Target, a bAvd-like domain-containing protein from Aeromonas: MANPQKPDPSGVLLVRKYVELAAKLNIYLNHWPHHEKYGLAQQVRTTLYGCYGLMVEGHKRYHKKTTLTQLDVCHEQLRMLLYLAYELGYFAHHKGKSATPNVGERRWMIISNAVDEIGRMIGGWIKREQALTKQ

Starting design, a 66-residue minibinder: QPPLTLEDQMQAFMQFLEVVDDNPGSFGFDDDDEDEFDEEDDLLNEFFSEEVEKLLERVEEYLEAD

Predicted complex (target, then binder):
Amino acid sequence: MANPQKPDPSGVLLVRKYVELAAKLNIYLNHWPHHEKYGLAQQVRTTLYGCYGLMVEGHKRYHKKTTLTQLDVCHEQLRMLLYLAYELGYFAHHKGKSATPNVGERRWMIISNAVDEIGRMIGGWIKREQALTKQ
Amino acid sequence: QPPLTLEDQMQAFMQFLEVVDDNPGSFGFDDDDEDEFDEEDDLLNEFFSEEVEKLLERVEEYLEAD
């Protein structure tokens, strides 16, 4: 049985995975076309901030189900925005120059794998909370 | 000291990302050599490892405040 006084270790791991993703994305976003600075790149950053806040609040709040549902939706929105950026070729950009197609595909693979892992961790968190609150 | 708030955690996260943004020249090698991409990822993990741990400590403090 989990100790209710201690932070959930899987929750700290989730935050760690998330901030590591955010650091890589923040670097990659700087390479996107300048006209996206206040467009798609801003939307990605706004969504990152929202997910982080929901994730941290989910560990703190007693009524977690609403927060975890909002986190799940927010994370799927992040996935959608990043997939759109991939389809637009932005992961292959570097300050107005195209990197090779292989670089763009590697960056997308790294990001999409991290997004998928985090999504699975959020899903697992939701399942654990449903099991604990069987009402 | 007063308990950490969610606003404090958001500010800490934003400050973490500002540190990352202030160092893009250290990791912007994409123009020259594709092999540097893998080396860049290793450097990113090492360079930000301490900053990640600092941010996680702030998260743990927030979770324990109550």

The site is largely helical. Target V15, V19, A22, A23, I27, Y49, Y52 and V56 offer nonpolar surface, accompanied by the basic R16, K24, K60, R106 and R107 and by loop residues H94 and K95. The binder presents two helices joined by an acidic loop, and all substitutions are in the binder. Structures and binding changes alike are computed, not measured in the lab.

## Step 1

Should L17V, D30E, D41E and V52K be adopted, the target is predicted to be held far more weakly. In the parent sequence, L17 of helix 1 rests against target A22, N26 and Y49, D30 pairs with target R107, and V52 touches target V19. The variant has no reliable pose. Shorter valine may underfill its site, and lysine may suit V19 poorly. The parent stays.

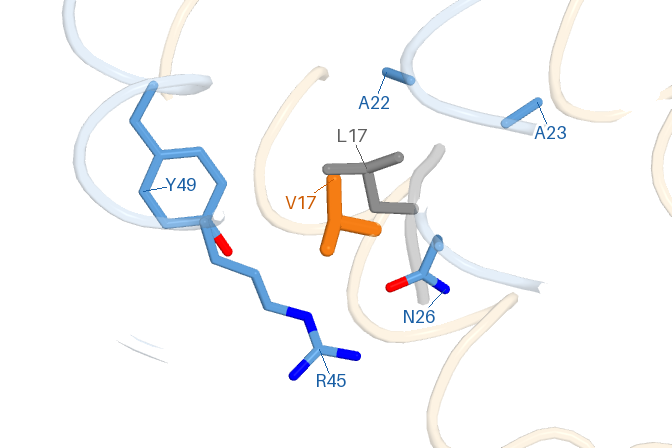
L17V near target A22, N26 and Y49, with the old side chain gray, the new one orange and target residues blue. Dashes in these pictures mark polar contacts in a single prediction; the text goes by what most predictions agree on, which may be fewer bonds.

## Step 2

Swapped into the parent sequence, F13Y and D41H severely impair predicted binding and are dropped. F13 of helix 1 nestles among target V19, A22, Y49 and Y52, whereas D41 only grazes the target. No dependable pose emerges, possibly because tyrosine must bury a hydroxyl in nonpolar surroundings.

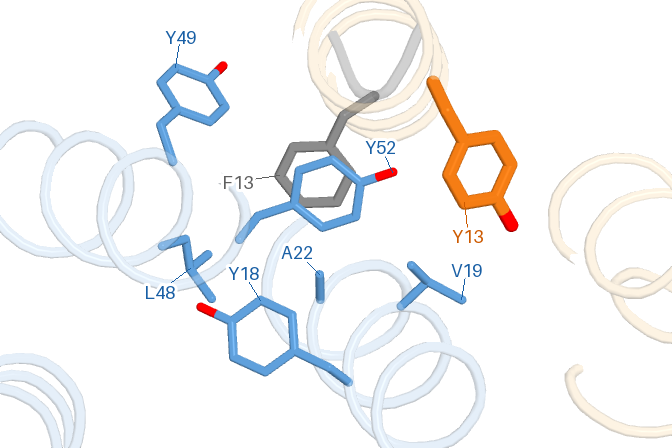
F13Y overlaid on the parent pose, with target V19, A22, Y49 and Y52.

## Step 3

Should the binder carry L17W and E64W, its predicted affinity falls sharply, so neither is kept. The variant cannot be placed with confidence. E64 has no stable target contact to lose, making tryptophan's bulk at position 17, beside target A22 and Y49, the likelier cause.

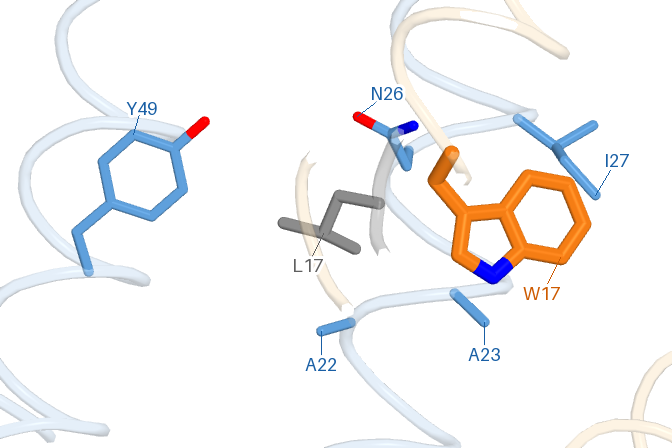
L17W overlaid on the parent pose, with target A22, N26 and Y49.

## Step 4

The L17M, E53A, L55Q and V59A variant greatly underperforms the parent sequence in predicted binding and is discarded. Besides altering L17, it removes the charge pairing E53 with target R16 and makes position 55 polar beside target V19. With no trustworthy pose, these effects cannot be separated.

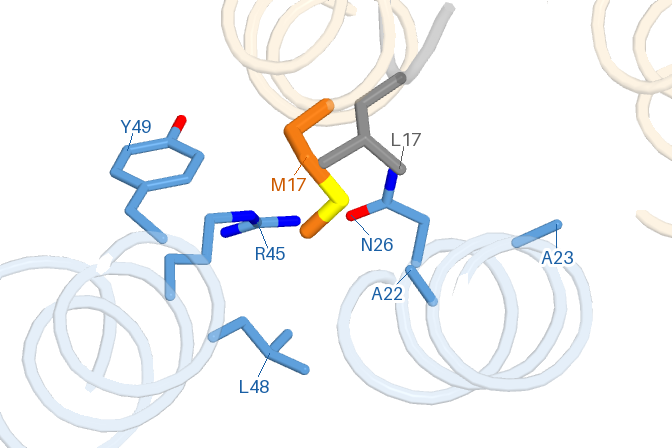
L17M with target A22, N26 and Y49.

## Step 5

With F16L and L63W adopted, the target is expected to be held much more weakly, and the parent stands. F16 covers target V19 and A23, while L63, late in helix 2, meets target H59 and K60. The pose becomes uncertain; leucine may cover too little, and tryptophan may crowd its neighbours.

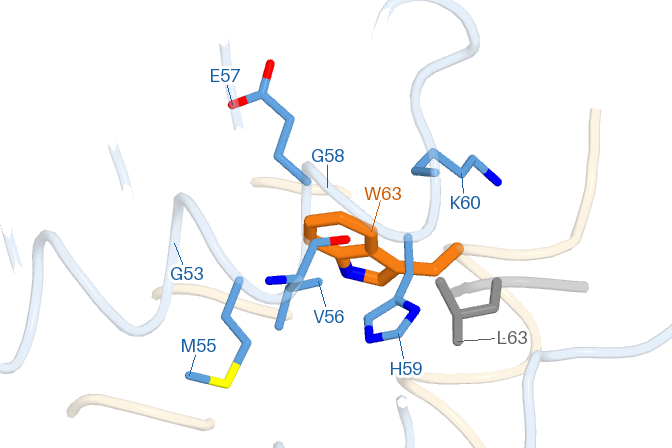
L63W overlaid on the parent pose, with target V56, H59 and K60.

## Step 6

Introducing F48I and E53D boosts predicted binding, and this variant becomes the parent sequence. In helix 2, F48 only brushes target I27, whereas I48 settles against target A23. D53 preserves the salt bridge to target R16, which binder V52 now also touches. The smaller side chains may let the helix sit closer.

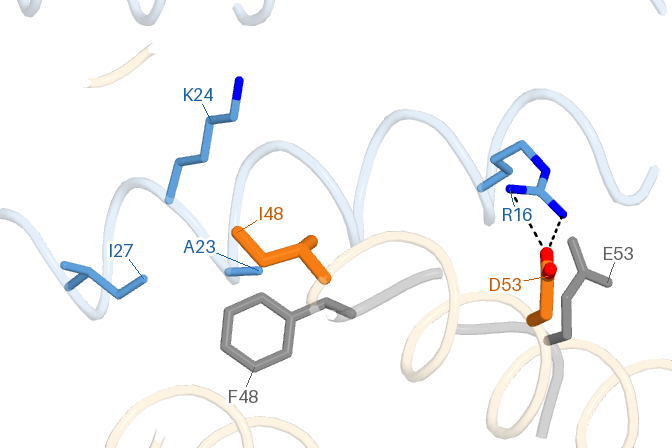
F48I and E53D with target R16, A23, K24 and I27.

## Step 7

If the binder carries M10S and Y62F, its computed affinity drops steeply, so the parent is retained. F62 reproduces tyrosine's contacts with target V56 and K60. S10, however, loses methionine's packing against target Y49 and Y52, suggesting that these rings need a long nonpolar partner.

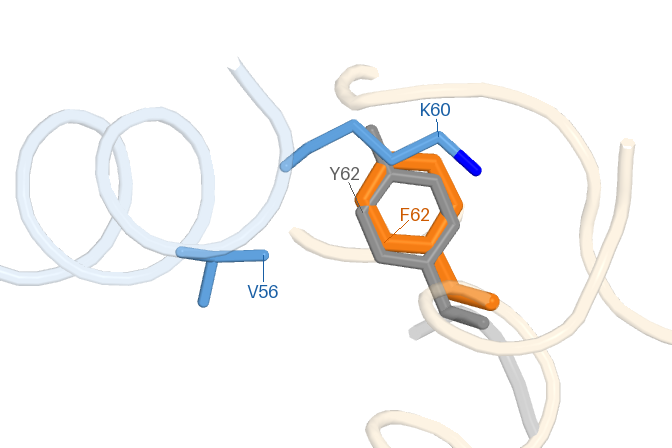
Y62F with target V56 and K60.

## Step 8

Predicted binding of the L44I and Y62D variant falls far short of the parent sequence, which remains in place. L44 lies against target I27, and Y62 against target V56 and K60. No credible pose results. Aspartate complements lysine in charge but probably cannot replace the ring's packing surface.

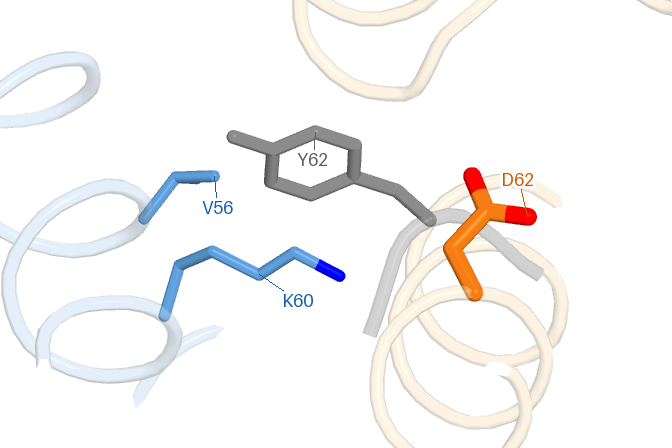
Y62D overlaid on the parent pose, with target V56 and K60.

## Step 9

Should V52A and L63I be adopted, the target is predicted to be held more tightly, and both are carried forward. A52 only skims target R16 and V19, where valine packed, and I63 keeps the contact with target H59. Binder L17 gains target A23, while binder V20 loses target I27. These shifts do not clearly explain the improvement.

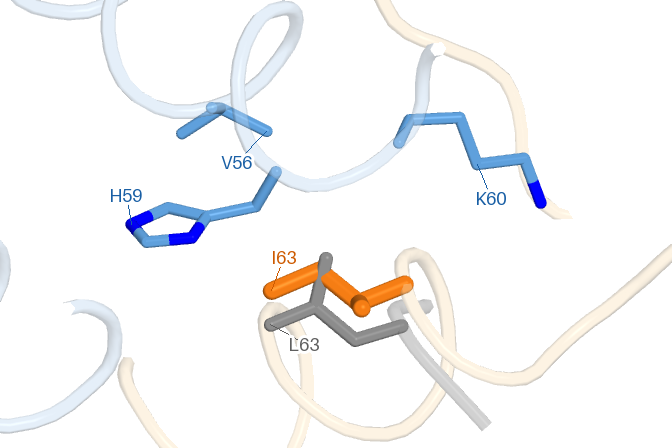
L63I with target V56, H59 and K60.

## Step 10

Swapped in together, Q9M, V20T, P24S and G28E improve predicted binding, giving a new parent sequence. M9 forms a backbone hydrogen bond with target Y52, which glutamine only grazed, and T20 retains target A23. Two previously unengaged positions join in: S24 touches target I27, and loop residue E28 pairs with target K95. Binder E34 also gains a hydrogen bond to target N102. The broader interface plausibly helps, though no substitution is isolated.

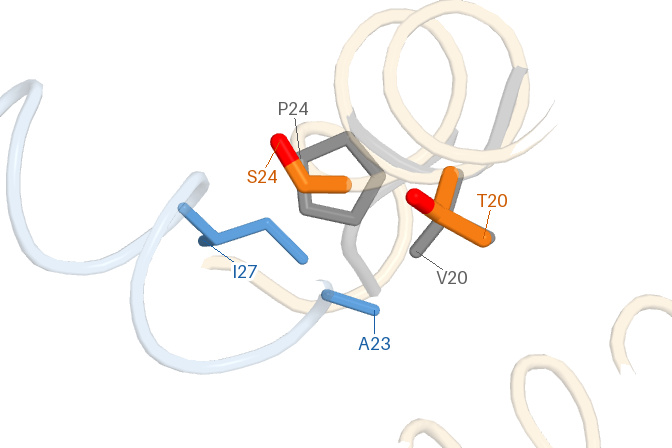
V20T and P24S with target A23 and I27.

## Step 11

Should the binder carry M9Y and E60K, its expected affinity declines sharply, and neither is retained. Y9 keeps the backbone hydrogen bond to target Y52, but the new lysine loosens glutamate's contact with target V12. Binder D31 and V59 lose target H94 and V56, respectively. Reversing a charge near a basic surface may contribute.

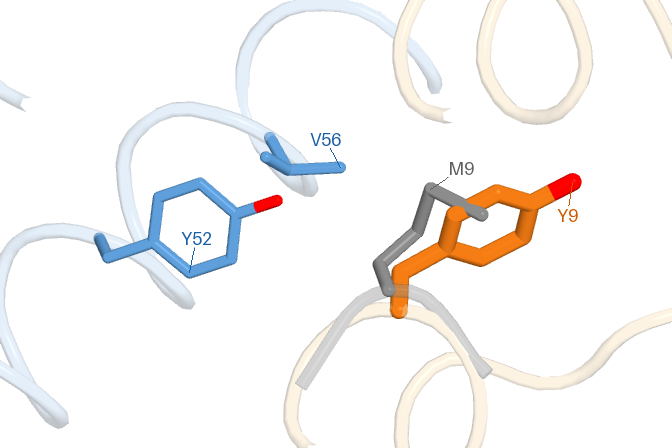
M9Y with target Y52 and V56.

## Step 12

The D21S and D31Y variant roughly parallels the parent sequence in predicted binding and does not replace it. Serine preserves the hydrogen bond to target N30, suggesting that charge is unnecessary there. In the loop, Y31 trades aspartate's contact with target H94 for target V103.

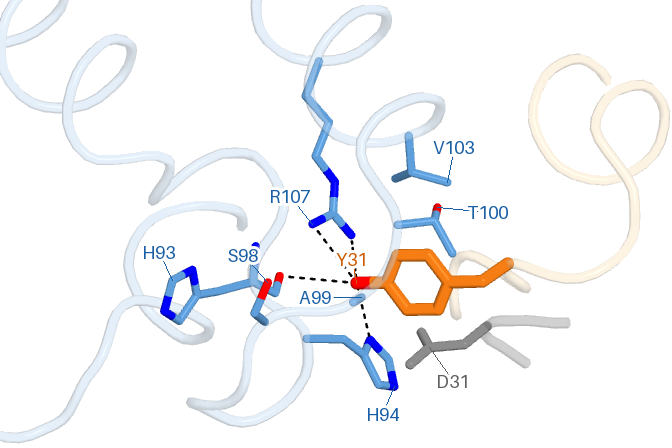
D31Y with target H94, T100, V103 and R107.

## Step 13

Adopting D53S and Y62Q is predicted to weaken the hold on the target greatly, so the parent continues. Serine gives up the charge facing target R16. Glutamine removes a tyrosine that lies against target V56 and K60 and, in this parent, hydrogen-bonds to target E57. Either loss could explain the absence of a reliable pose.

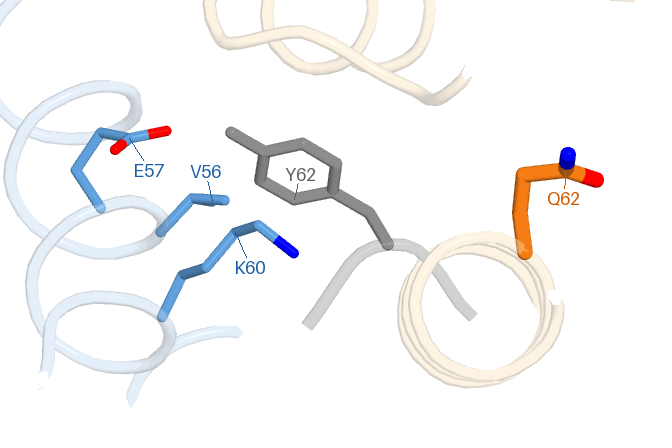
Y62Q overlaid on the parent pose, with target V56, E57 and K60.

## Step 14

Placed in the parent sequence, F13D and L56M markedly impair computed binding and are set aside. The pose is unresolved. Methionine is a mild replacement for leucine beside target V15 and R16, so the likelier problem is aspartate's charge in the nonpolar pocket formed by target V19, A22, Y49 and Y52.

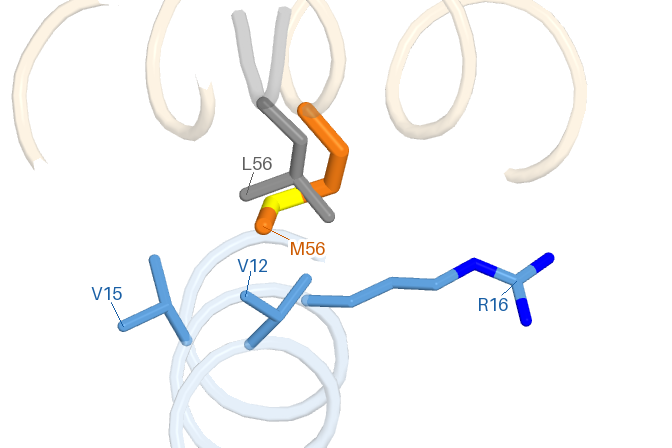
L56M with target V12, V15 and R16.

## Step 15

If the binder carries L6Y and I63V, its predicted affinity holds roughly steady, and the parent is kept. Y6, early in helix 1, adds target G53 to leucine's contact with target E57, while V63 still reaches target H59. Gains and losses elsewhere may offset each other.

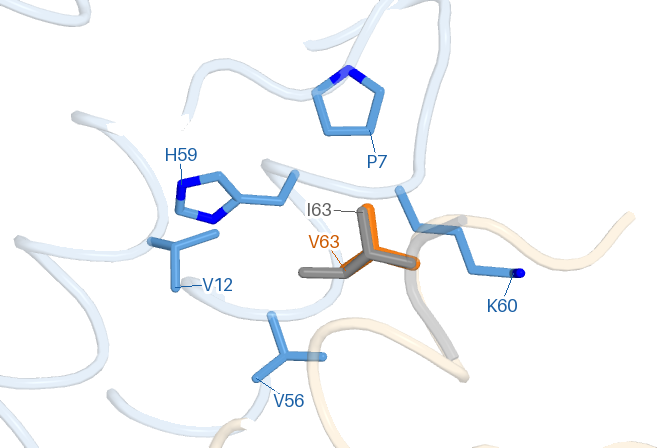
I63V with target V56, H59 and K60.

## Step 16

The D21A, D38E, L44A and L56E variant underperforms the parent sequence in predicted binding and is not kept. A21 loses the hydrogen bond to target N30, E38 touches target R106 without aspartate's salt bridge, and A44 scarcely reaches target I27. E56 gives up target V15 but gains target V12 and a salt bridge to target R16, apparently too little compensation.

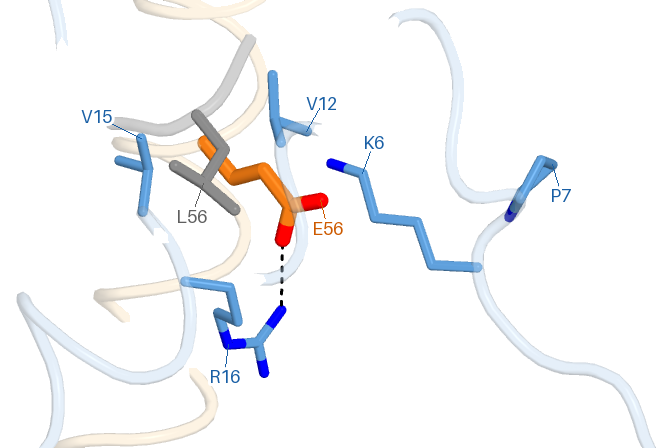
L56E with target V12, V15 and R16.

## Step 17

Should F16L and F29L be adopted, the target is predicted to be held more weakly, so the parent stays. L16 keeps target V19 but loses A23, and loop residue L29 no longer reaches target V103. Binder F37 also loses target R107. Leucine seems too small to substitute for these rings, consistent with step 5.

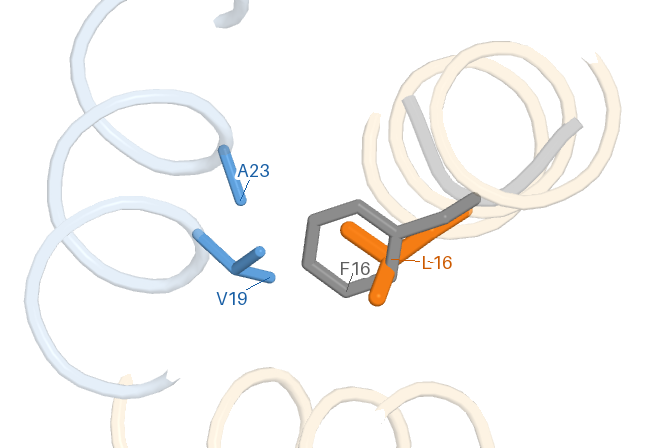
F16L with target V19 and A23.

## Step 18

Swapped into the parent sequence, D31S and L56E leave predicted binding about the same and are not carried forward. S31 loses target H94 and only grazes target V103. E56 again exchanges target V15 for V12 and a salt bridge to R16. This suggests that the decline in step 16 arises mainly from its other substitutions.

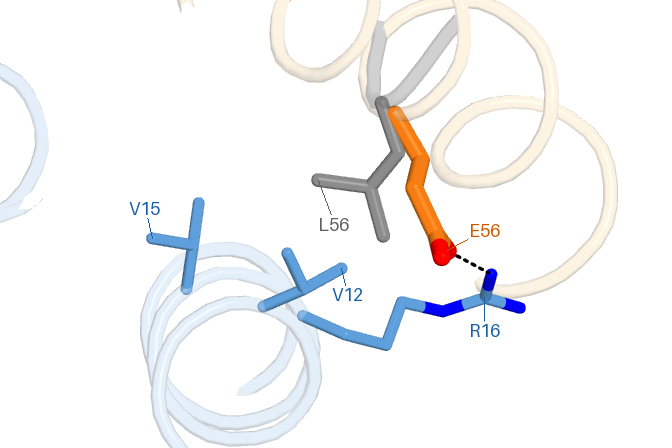
L56E with target V12, V15 and R16.

The best design overall combines steps 6, 9 and 10, and is predicted to bind far better than the start, with a confidently modelled interface.

Final design: QPPLTLEDMMQAFMQFLEVTDDNSGSFEFDDDDEDEFDEEDDLLNEFISEEADKLLERVEEYIEAD

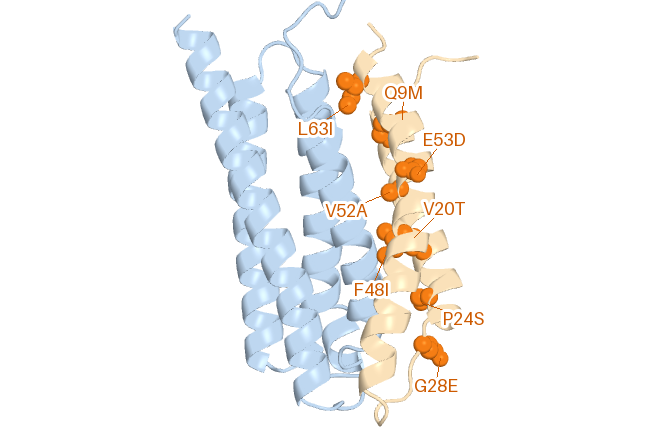
The final complex, with the target pale blue, the binder pale orange and side chains that differ from the start as orange spheres.

The predictions favor a nonpolar face on binder helix 1, with M10, F13, F16 and L17 covering target V19, A22, A23, Y49 and Y52. Helix 2 extends this through L44 on target I27, a compact I48 on target A23, F37 against target V103 and I110, and aromatic Y62 over target V56 and K60. Around this core, they favor acidic binder residues facing basic target residues: D53 with R16, E28 with K95, D38 with R106 and D41 with K24.

Binder position 21 appears to suit a hydrogen-bonding partner for target N30, position 52 accepts alanine, and position 63 accepts a branched aliphatic residue. Positions 6, 31 and 56 show some latitude. The predictions disfavor variants that replace F13 or L17, shrink M10, F16 or F29, remove the acid at 53 or the ring at 62, or introduce lysine at 52 or 60. Because substitutions always come in groups, these preferences for individual positions remain inferences.